Reading the interface between a minibinder and ribosomal protein uL11

The binder covers a broad surface of uL11, a large ribosomal subunit protein from Phytoplasma australiense. That surface runs from strands and a proline-rich patch to a group of helices, with charged side chains scattered among nonpolar ones.

The target: MAKKVVKMVKLQIPAGKANPAPPVGPALGQAQVNIPSFCSQFNETTKDQMGFIIPVIISVYEDRTFTFVTKTPPASDLLKKAAKIDAGSANAKQTKVATISKSQLQEIANLKLRDLNAYSVEQACKIIAGTARNMGILIED

The starting binder, 78 residues forming two helices: DDEDEEEEIRRRFEILLRLYIIAEPIQSSLEDIFRALMERGGDADYEAMFIVNRMMNYVQDIIEELEEEMLEAEEEQQ

Predicted structure:
Amino acid sequence: MAKKVVKMVKLQIPAGKANPAPPVGPALGQAQVNIPSFCSQFNETTKDQMGFIIPVIISVYEDRTFTFVTKTPPASDLLKKAAKIDAGSANAKQTKVATISKSQLQEIANLKLRDLNAYSVEQACKIIAGTARNMGILIED
Amino acid sequence: DDEDEEEEIRRRFEILLRLYIIAEPIQSSLEDIFRALMERGGDADYEAMFIVNRMMNYVQDIIEELEEEMLEAEEEQQ
């Protein structure tokens, strides 16, 4: 018999750092989810993405079991890590703060496309390049 | 004619891209605020943590919608 979803919880949680404190504990407590179990599974799933805040959608079933799906981090976060900066430029048009390679740009574009079940590498590259430009990140060959 | 359709598709993609470029820095700023609130950990900050996390969800939904619409705008007439 297929389980019925009784509640969906949407959160954004730092990778590898889910714990019972806010916002995770109170949100999952309302849904009567086993909080330590979720935290352990989320942290294992996201251990390779430390430093990012990960969007997660948690499905809670009528028997109080759960599943969850994580999404890729925002393009701006991926660009900051590739460029090894903590923040983008406040005045991107006037100040350039970092440089990334075209290869790094393509890697980020490919990562974002896997989440969308669509493969338009050229358009994905335009999207990522536009975001980099807005942050003050130069793209060099 | 056919060139008008292609120009409309290009124009739509460019508008969506400009909106996407605006939305991404907003999400990054919300994340910075959220991290700062988590590090402080005061009781007054817990309500702000929930509000900011909810705002991050809304902006993420918008970003995903823009990504999907930009990919759809790539479709060619066949």

All structures and binding outcomes here are computational estimates, and none has been measured. Each mutant is compared with the parent, the best design so far, and its mutations are always in the binder.

What happens with F13->L and L17->M? Predicted affinity hardly moves. In the first helix, F13 only grazes target Q123 and K126, and leucine makes no steady contact. M17 rests on target I127 as L17 does, so one nonpolar side chain seems able to replace another here. The parent stays.

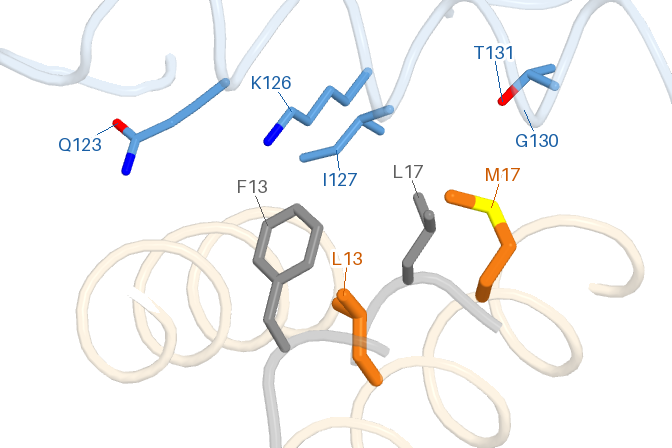
L17->M and F13->L near target Q123, K126 and I127, with old side chains gray, new ones orange and target residues blue. In every panel, a dashed line is a polar contact in that particular model; a bond that most other predictions lack is treated as absent in the text.

How do F34->M and Q60->M fare? The mutant underperforms in silico and is dropped. In the parent, F34 on the first helix meets target P23, and Q60 on the second meets target P55. The mutant has no reliably modelled pose, so contacts cannot tell us which methionine is responsible.

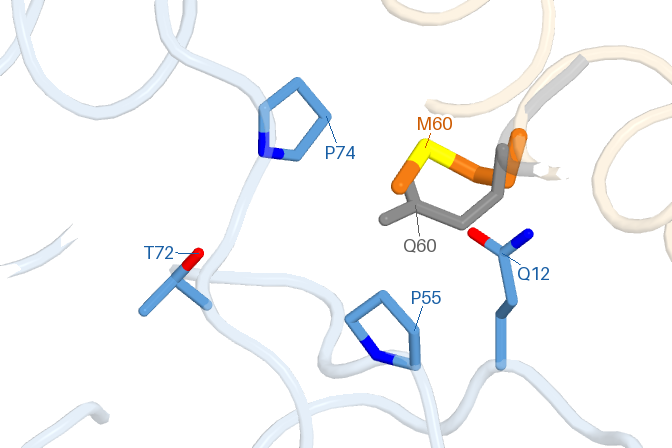
Q60->M with target Q12, P55 and P74.

What about N53->S and N57->Q, both in the second helix? Predicted affinity is lower, and the parent stands. The asparagines hydrogen-bond to the backbone of a target strand, N53 at Q12 and N57 at K10. Such bonds depend on reach, which both mutations alter, but with no dependable pose that explanation remains a guess.

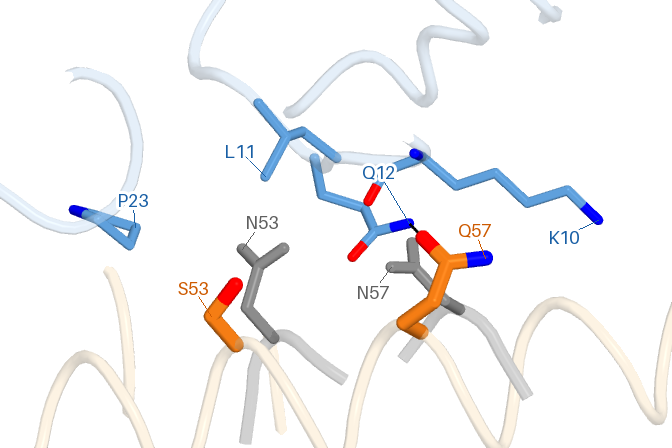
N57->Q and N53->S beside target K10, L11 and Q12.

Do E24->G and D61->E make a difference? Very little, by the model, and neither is kept. E24 lies against target P74 and A75 and hydrogen-bonds to A75 and S76, whereas glycine merely brushes S76. E61 preserves the salt bridge from D61 to target K10. Apparently the contacts of E24 are dispensable in this parent.

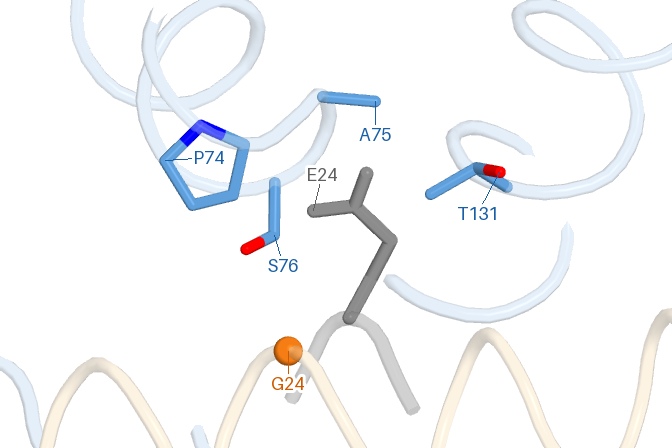
E24->G near target P74, A75 and S76.

Where do D32->R and Q60->F take us? Predicted affinity rises, and this mutant becomes the parent. Position 32 goes from a glancing contact with target K80 to no steady one. F60 retains the contact of Q60 with target P55 and adds K71. An aromatic ring suits proline and the hydrocarbon stretch of lysine, making F60 the likelier contributor, though the mutations are not separated.

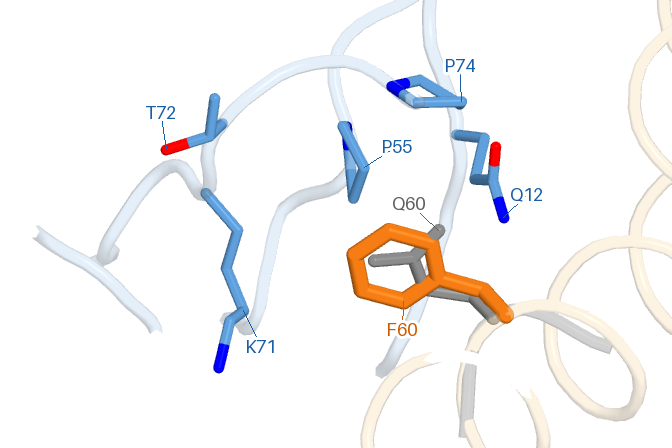
Q60->F with target P55, K71 and P74.

What comes of I21->K, E31->Q and E72->Q? The mutant outperforms the parent in silico by a wide margin, and all three carry forward. Like I21, K21 touches target N134, but it also hydrogen-bonds to the backbone of target A90. E31 sits near the like-charged target D77, and Q31 replaces that probable repulsion with a hydrogen bond. Position 72 skims target Y119 before and after. Binder F13, L17 and Y20 also gain contacts, with target I127, N134 and S76 respectively, so the credit may be shared.

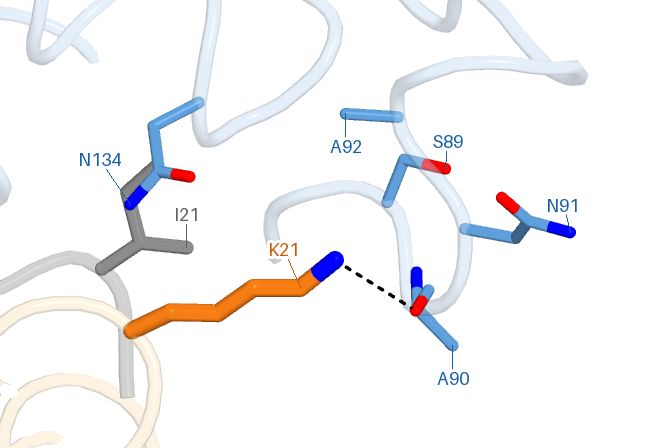
I21->K near target A90 and N134, with the old binder laid onto the new pose.

How does the model treat F13->M, Q27->R and E64->H? Predicted affinity is about level, so the parent remains. M13 loosens the contact with target I127. R27 trades a hydrogen bond to target Q12 for contact with P74 and a salt bridge to D77. H64 gives up a salt bridge to target K71 but removes a like charge near D115. Gains and losses may cancel.

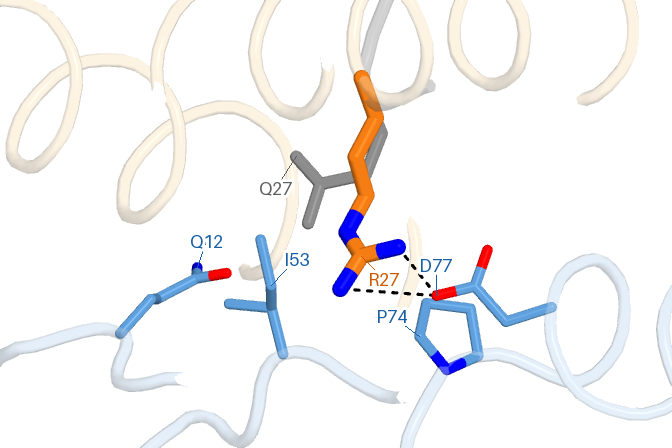
Q27->R among target Q12, I53, P74 and D77.

And M70->N with Q72->I, late in the second helix? The pair is computed to be unfavorable and is discarded. M70 covers target I127, which the shorter, polar asparagine scarcely reaches, and I72 loses the faint contact with target Y119. The recent contacts of binder F13, L17 and Y20 also disappear. Uncovering a nonpolar patch is a plausible cause.

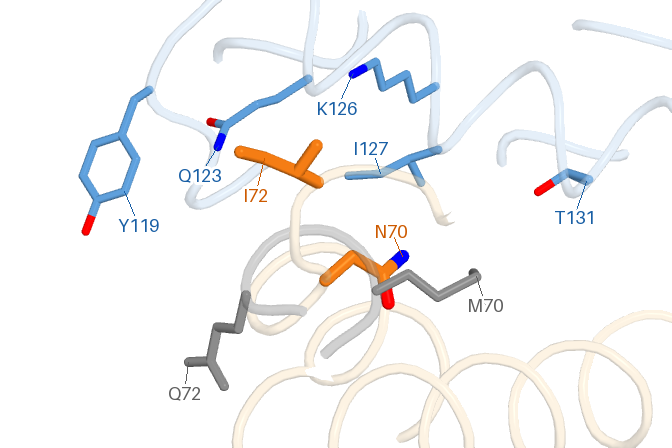
M70->N and Q72->I near target Y119 and I127.

What follows from N57->D and L71->R? Predicted affinity falls sharply, and we keep the parent. D57 gains a salt bridge to target K10 but loses the hydrogen bonds to the K10 backbone and Q12. Unlike asparagine, aspartate has no side-chain NH to donate. L71 nestles among target L116, Y119, Q123, A124 and I127, while arginine retains only I127, suggesting that a long, charged side chain fits this hollow poorly.

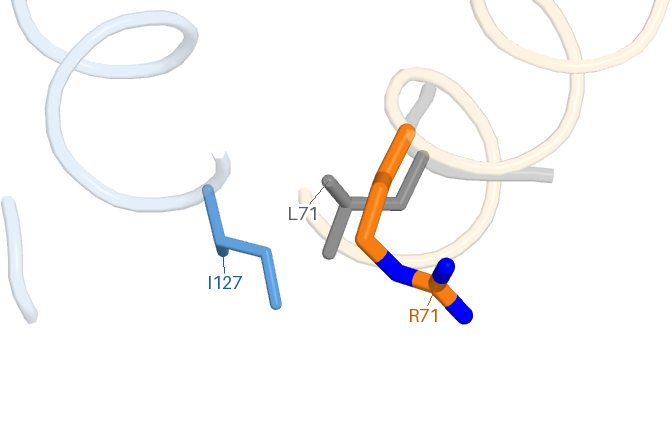
L71->R near target I127, with the old binder laid onto the new pose.

How about Q72->W and E75->L? This mutant is far less likely to bind, by the model, and is set aside. W72 turns a slight touch on target Y119 into packing and a hydrogen bond, and L75 adds target Q123 to the Y119 contact of E75. Those local gains do not explain the result. Binder F13, L17 and Y20 lose contacts, so perhaps the added bulk shifts the first helix.

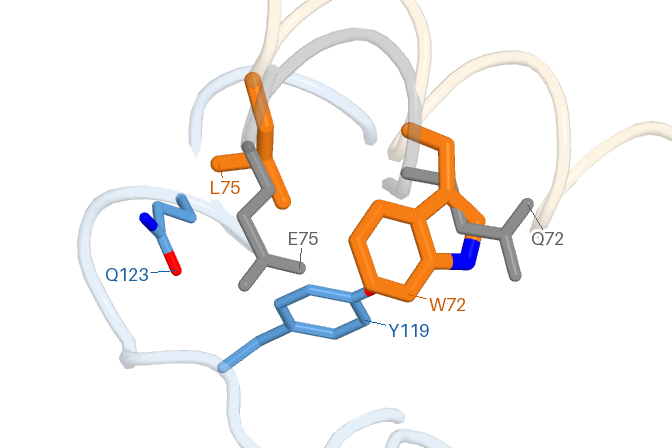
E75->L and Q72->W beside target Y119 and Q123.

What do M38->L, M49->A and N57->I do? They underperform in silico and are not retained. L38 meets target P14 as M38 does, but A49 loses the methionine's contact with target P22. I57 lies on target K10 and L11 without the hydrogen bonds of N57. Either loss could account for the decline.

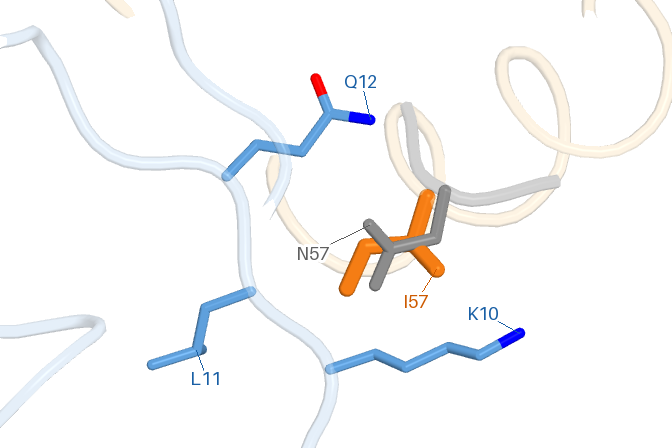
N57->I against target K10, L11 and Q12.

Do N53->Q and E75->Y change anything? Predicted affinity is essentially unchanged, as is the parent. Q53 keeps the hydrogen bond to the backbone of target Q12 and also reaches P23, so either amide seems to serve. Y75 contacts target Y119 and Q123, as L75 did, which hints that W72 was the greater problem in that earlier mutant.

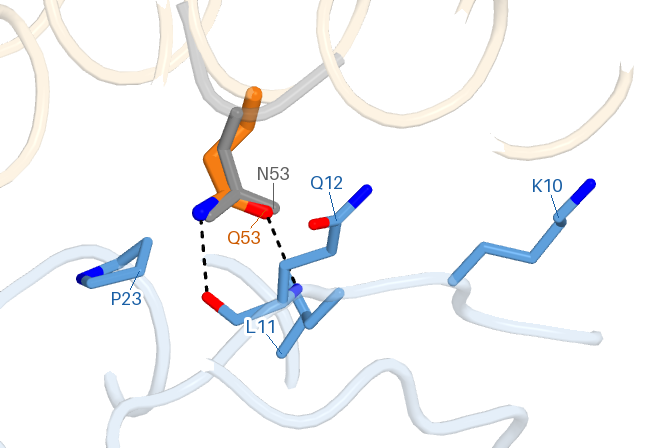
N53->Q with target Q12 and P23.

What is the effect of E74->V and E75->K? They are computed to be favorable, giving a new parent. V74 stays on target Q123 and K126 but gives up the glutamate's contact with I127 and salt bridge to K126. K75 adds target Q123 to Y119, and binder Q78 gains a hydrogen bond to Q123. Since leucine and tyrosine at 75 touch the same residues, that packing alone is an unlikely explanation. Shedding negative charge may help this acidic helix.

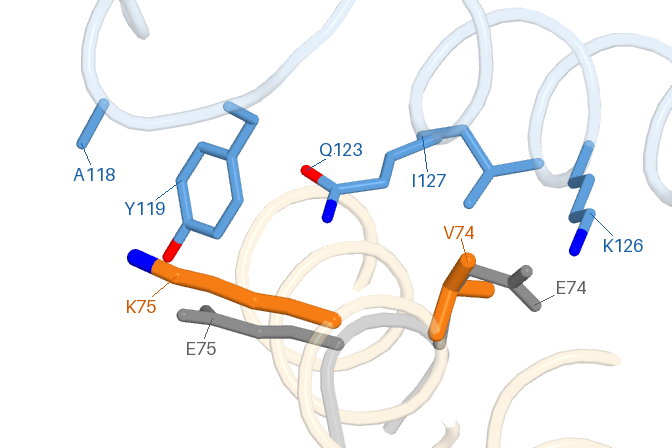
E74->V and E75->K near target Y119, Q123 and K126.

Where does N57->I with E67->T land? Predicted affinity is much lower, and the parent holds. I57 again forfeits the hydrogen bonds to the target strand. E67 bonds to the backbone of target A75 and forms a salt bridge with K112, whereas the short threonine only grazes target L116 and I127. The steeper fall than in the earlier I57 mutant suggests that E67 matters, though the parents and accompanying mutations differ.

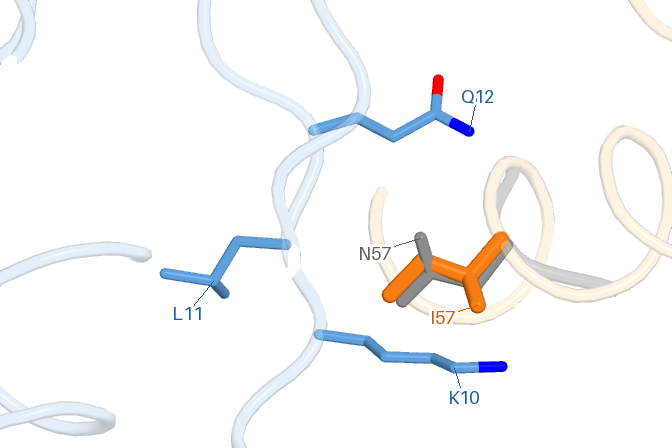
N57->I beside target K10, L11 and Q12.

And if N57->I comes with L71->A? The mutant is less likely to bind, by the model, and is dropped. I57 makes the same exchange of hydrogen bonds for packing. Of the target residues around L71, alanine reaches only Y119, probably leaving the hollow underfilled. The two effects cannot be separated.

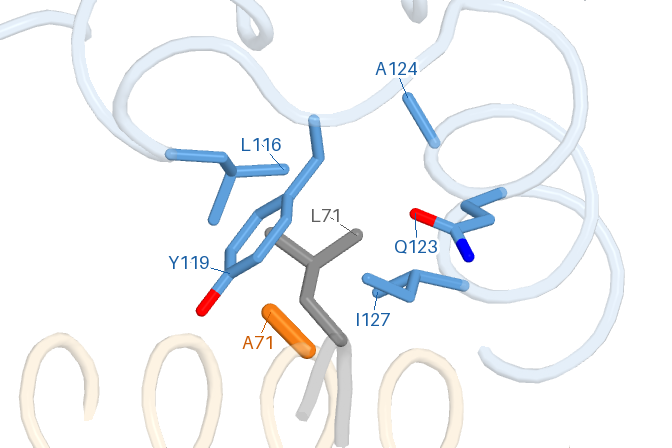
L71->A among target L116, Y119, Q123, A124 and I127.

What do L17->K and F60->H bring? Predicted affinity falls, so neither is adopted. K17 keeps the backbone hydrogen bond to target N134 but loses the leucine's contact with G130. H60 still meets target P55 and P74 but no longer K71. Both mutations make a nonpolar contact more polar, which may be the cost.

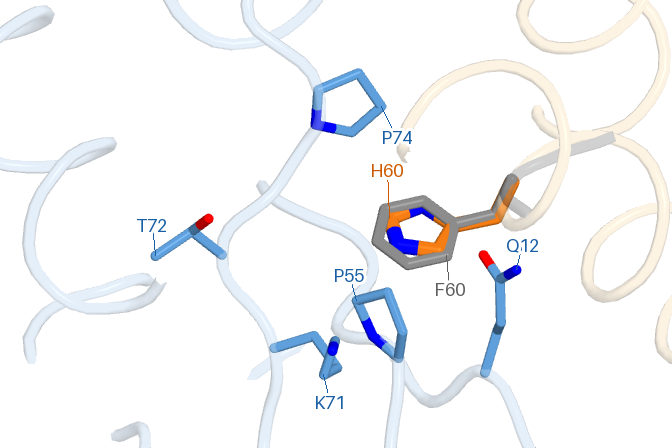
F60->H with target P55, K71 and P74.

The best design overall carries I21->K, E31->Q, D32->R, Q60->F, E72->Q, E74->V and E75->K. It far outperforms the start in silico, with a confidently predicted interface.

Its sequence: DDEDEEEEIRRRFEILLRLYKIAEPIQSSLQRIFRALMERGGDADYEAMFIVNRMMNYVFDIIEELEEEMLQAVKEQQ

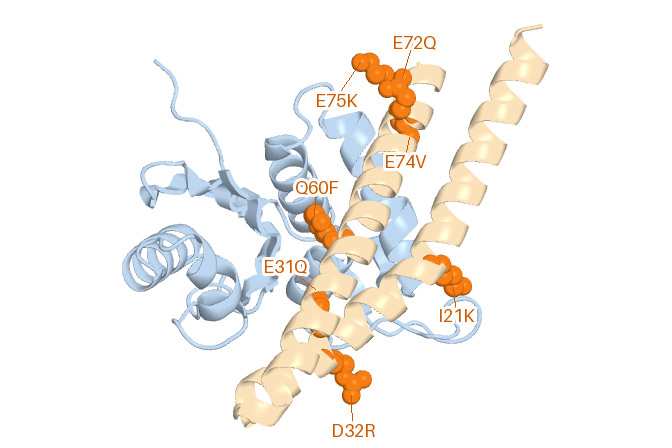
The final complex, with the target pale blue, the binder pale orange and side chains that differ from the start as orange spheres.

What does this target want? With the caution that every mutant combines mutations, the predictions favor nonpolar side chains at the main packing sites: phenylalanine at binder 60 over target P55, K71 and P74, methionine at 70 on I127, and leucine at 71 in the hollow by L116 and Y119. They also favor keeping binder L17 by target G130, and F34 and M49 on the proline patch.

Among polar contacts, they favor an amide at binder 53 and asparagine at 57 along the target strand, and glutamate at 67 facing target K112. Neutral glutamine at binder 31 suits target D77, while K21, V74 and K75 all arrive in mutants with higher predicted affinity.

They disfavor replacing binder N57, shrinking or charging L71, shortening E67 or M70, and putting a bulky nonpolar residue at 72. An added salt bridge or extra packing is no guarantee of higher predicted affinity when contacts elsewhere are lost.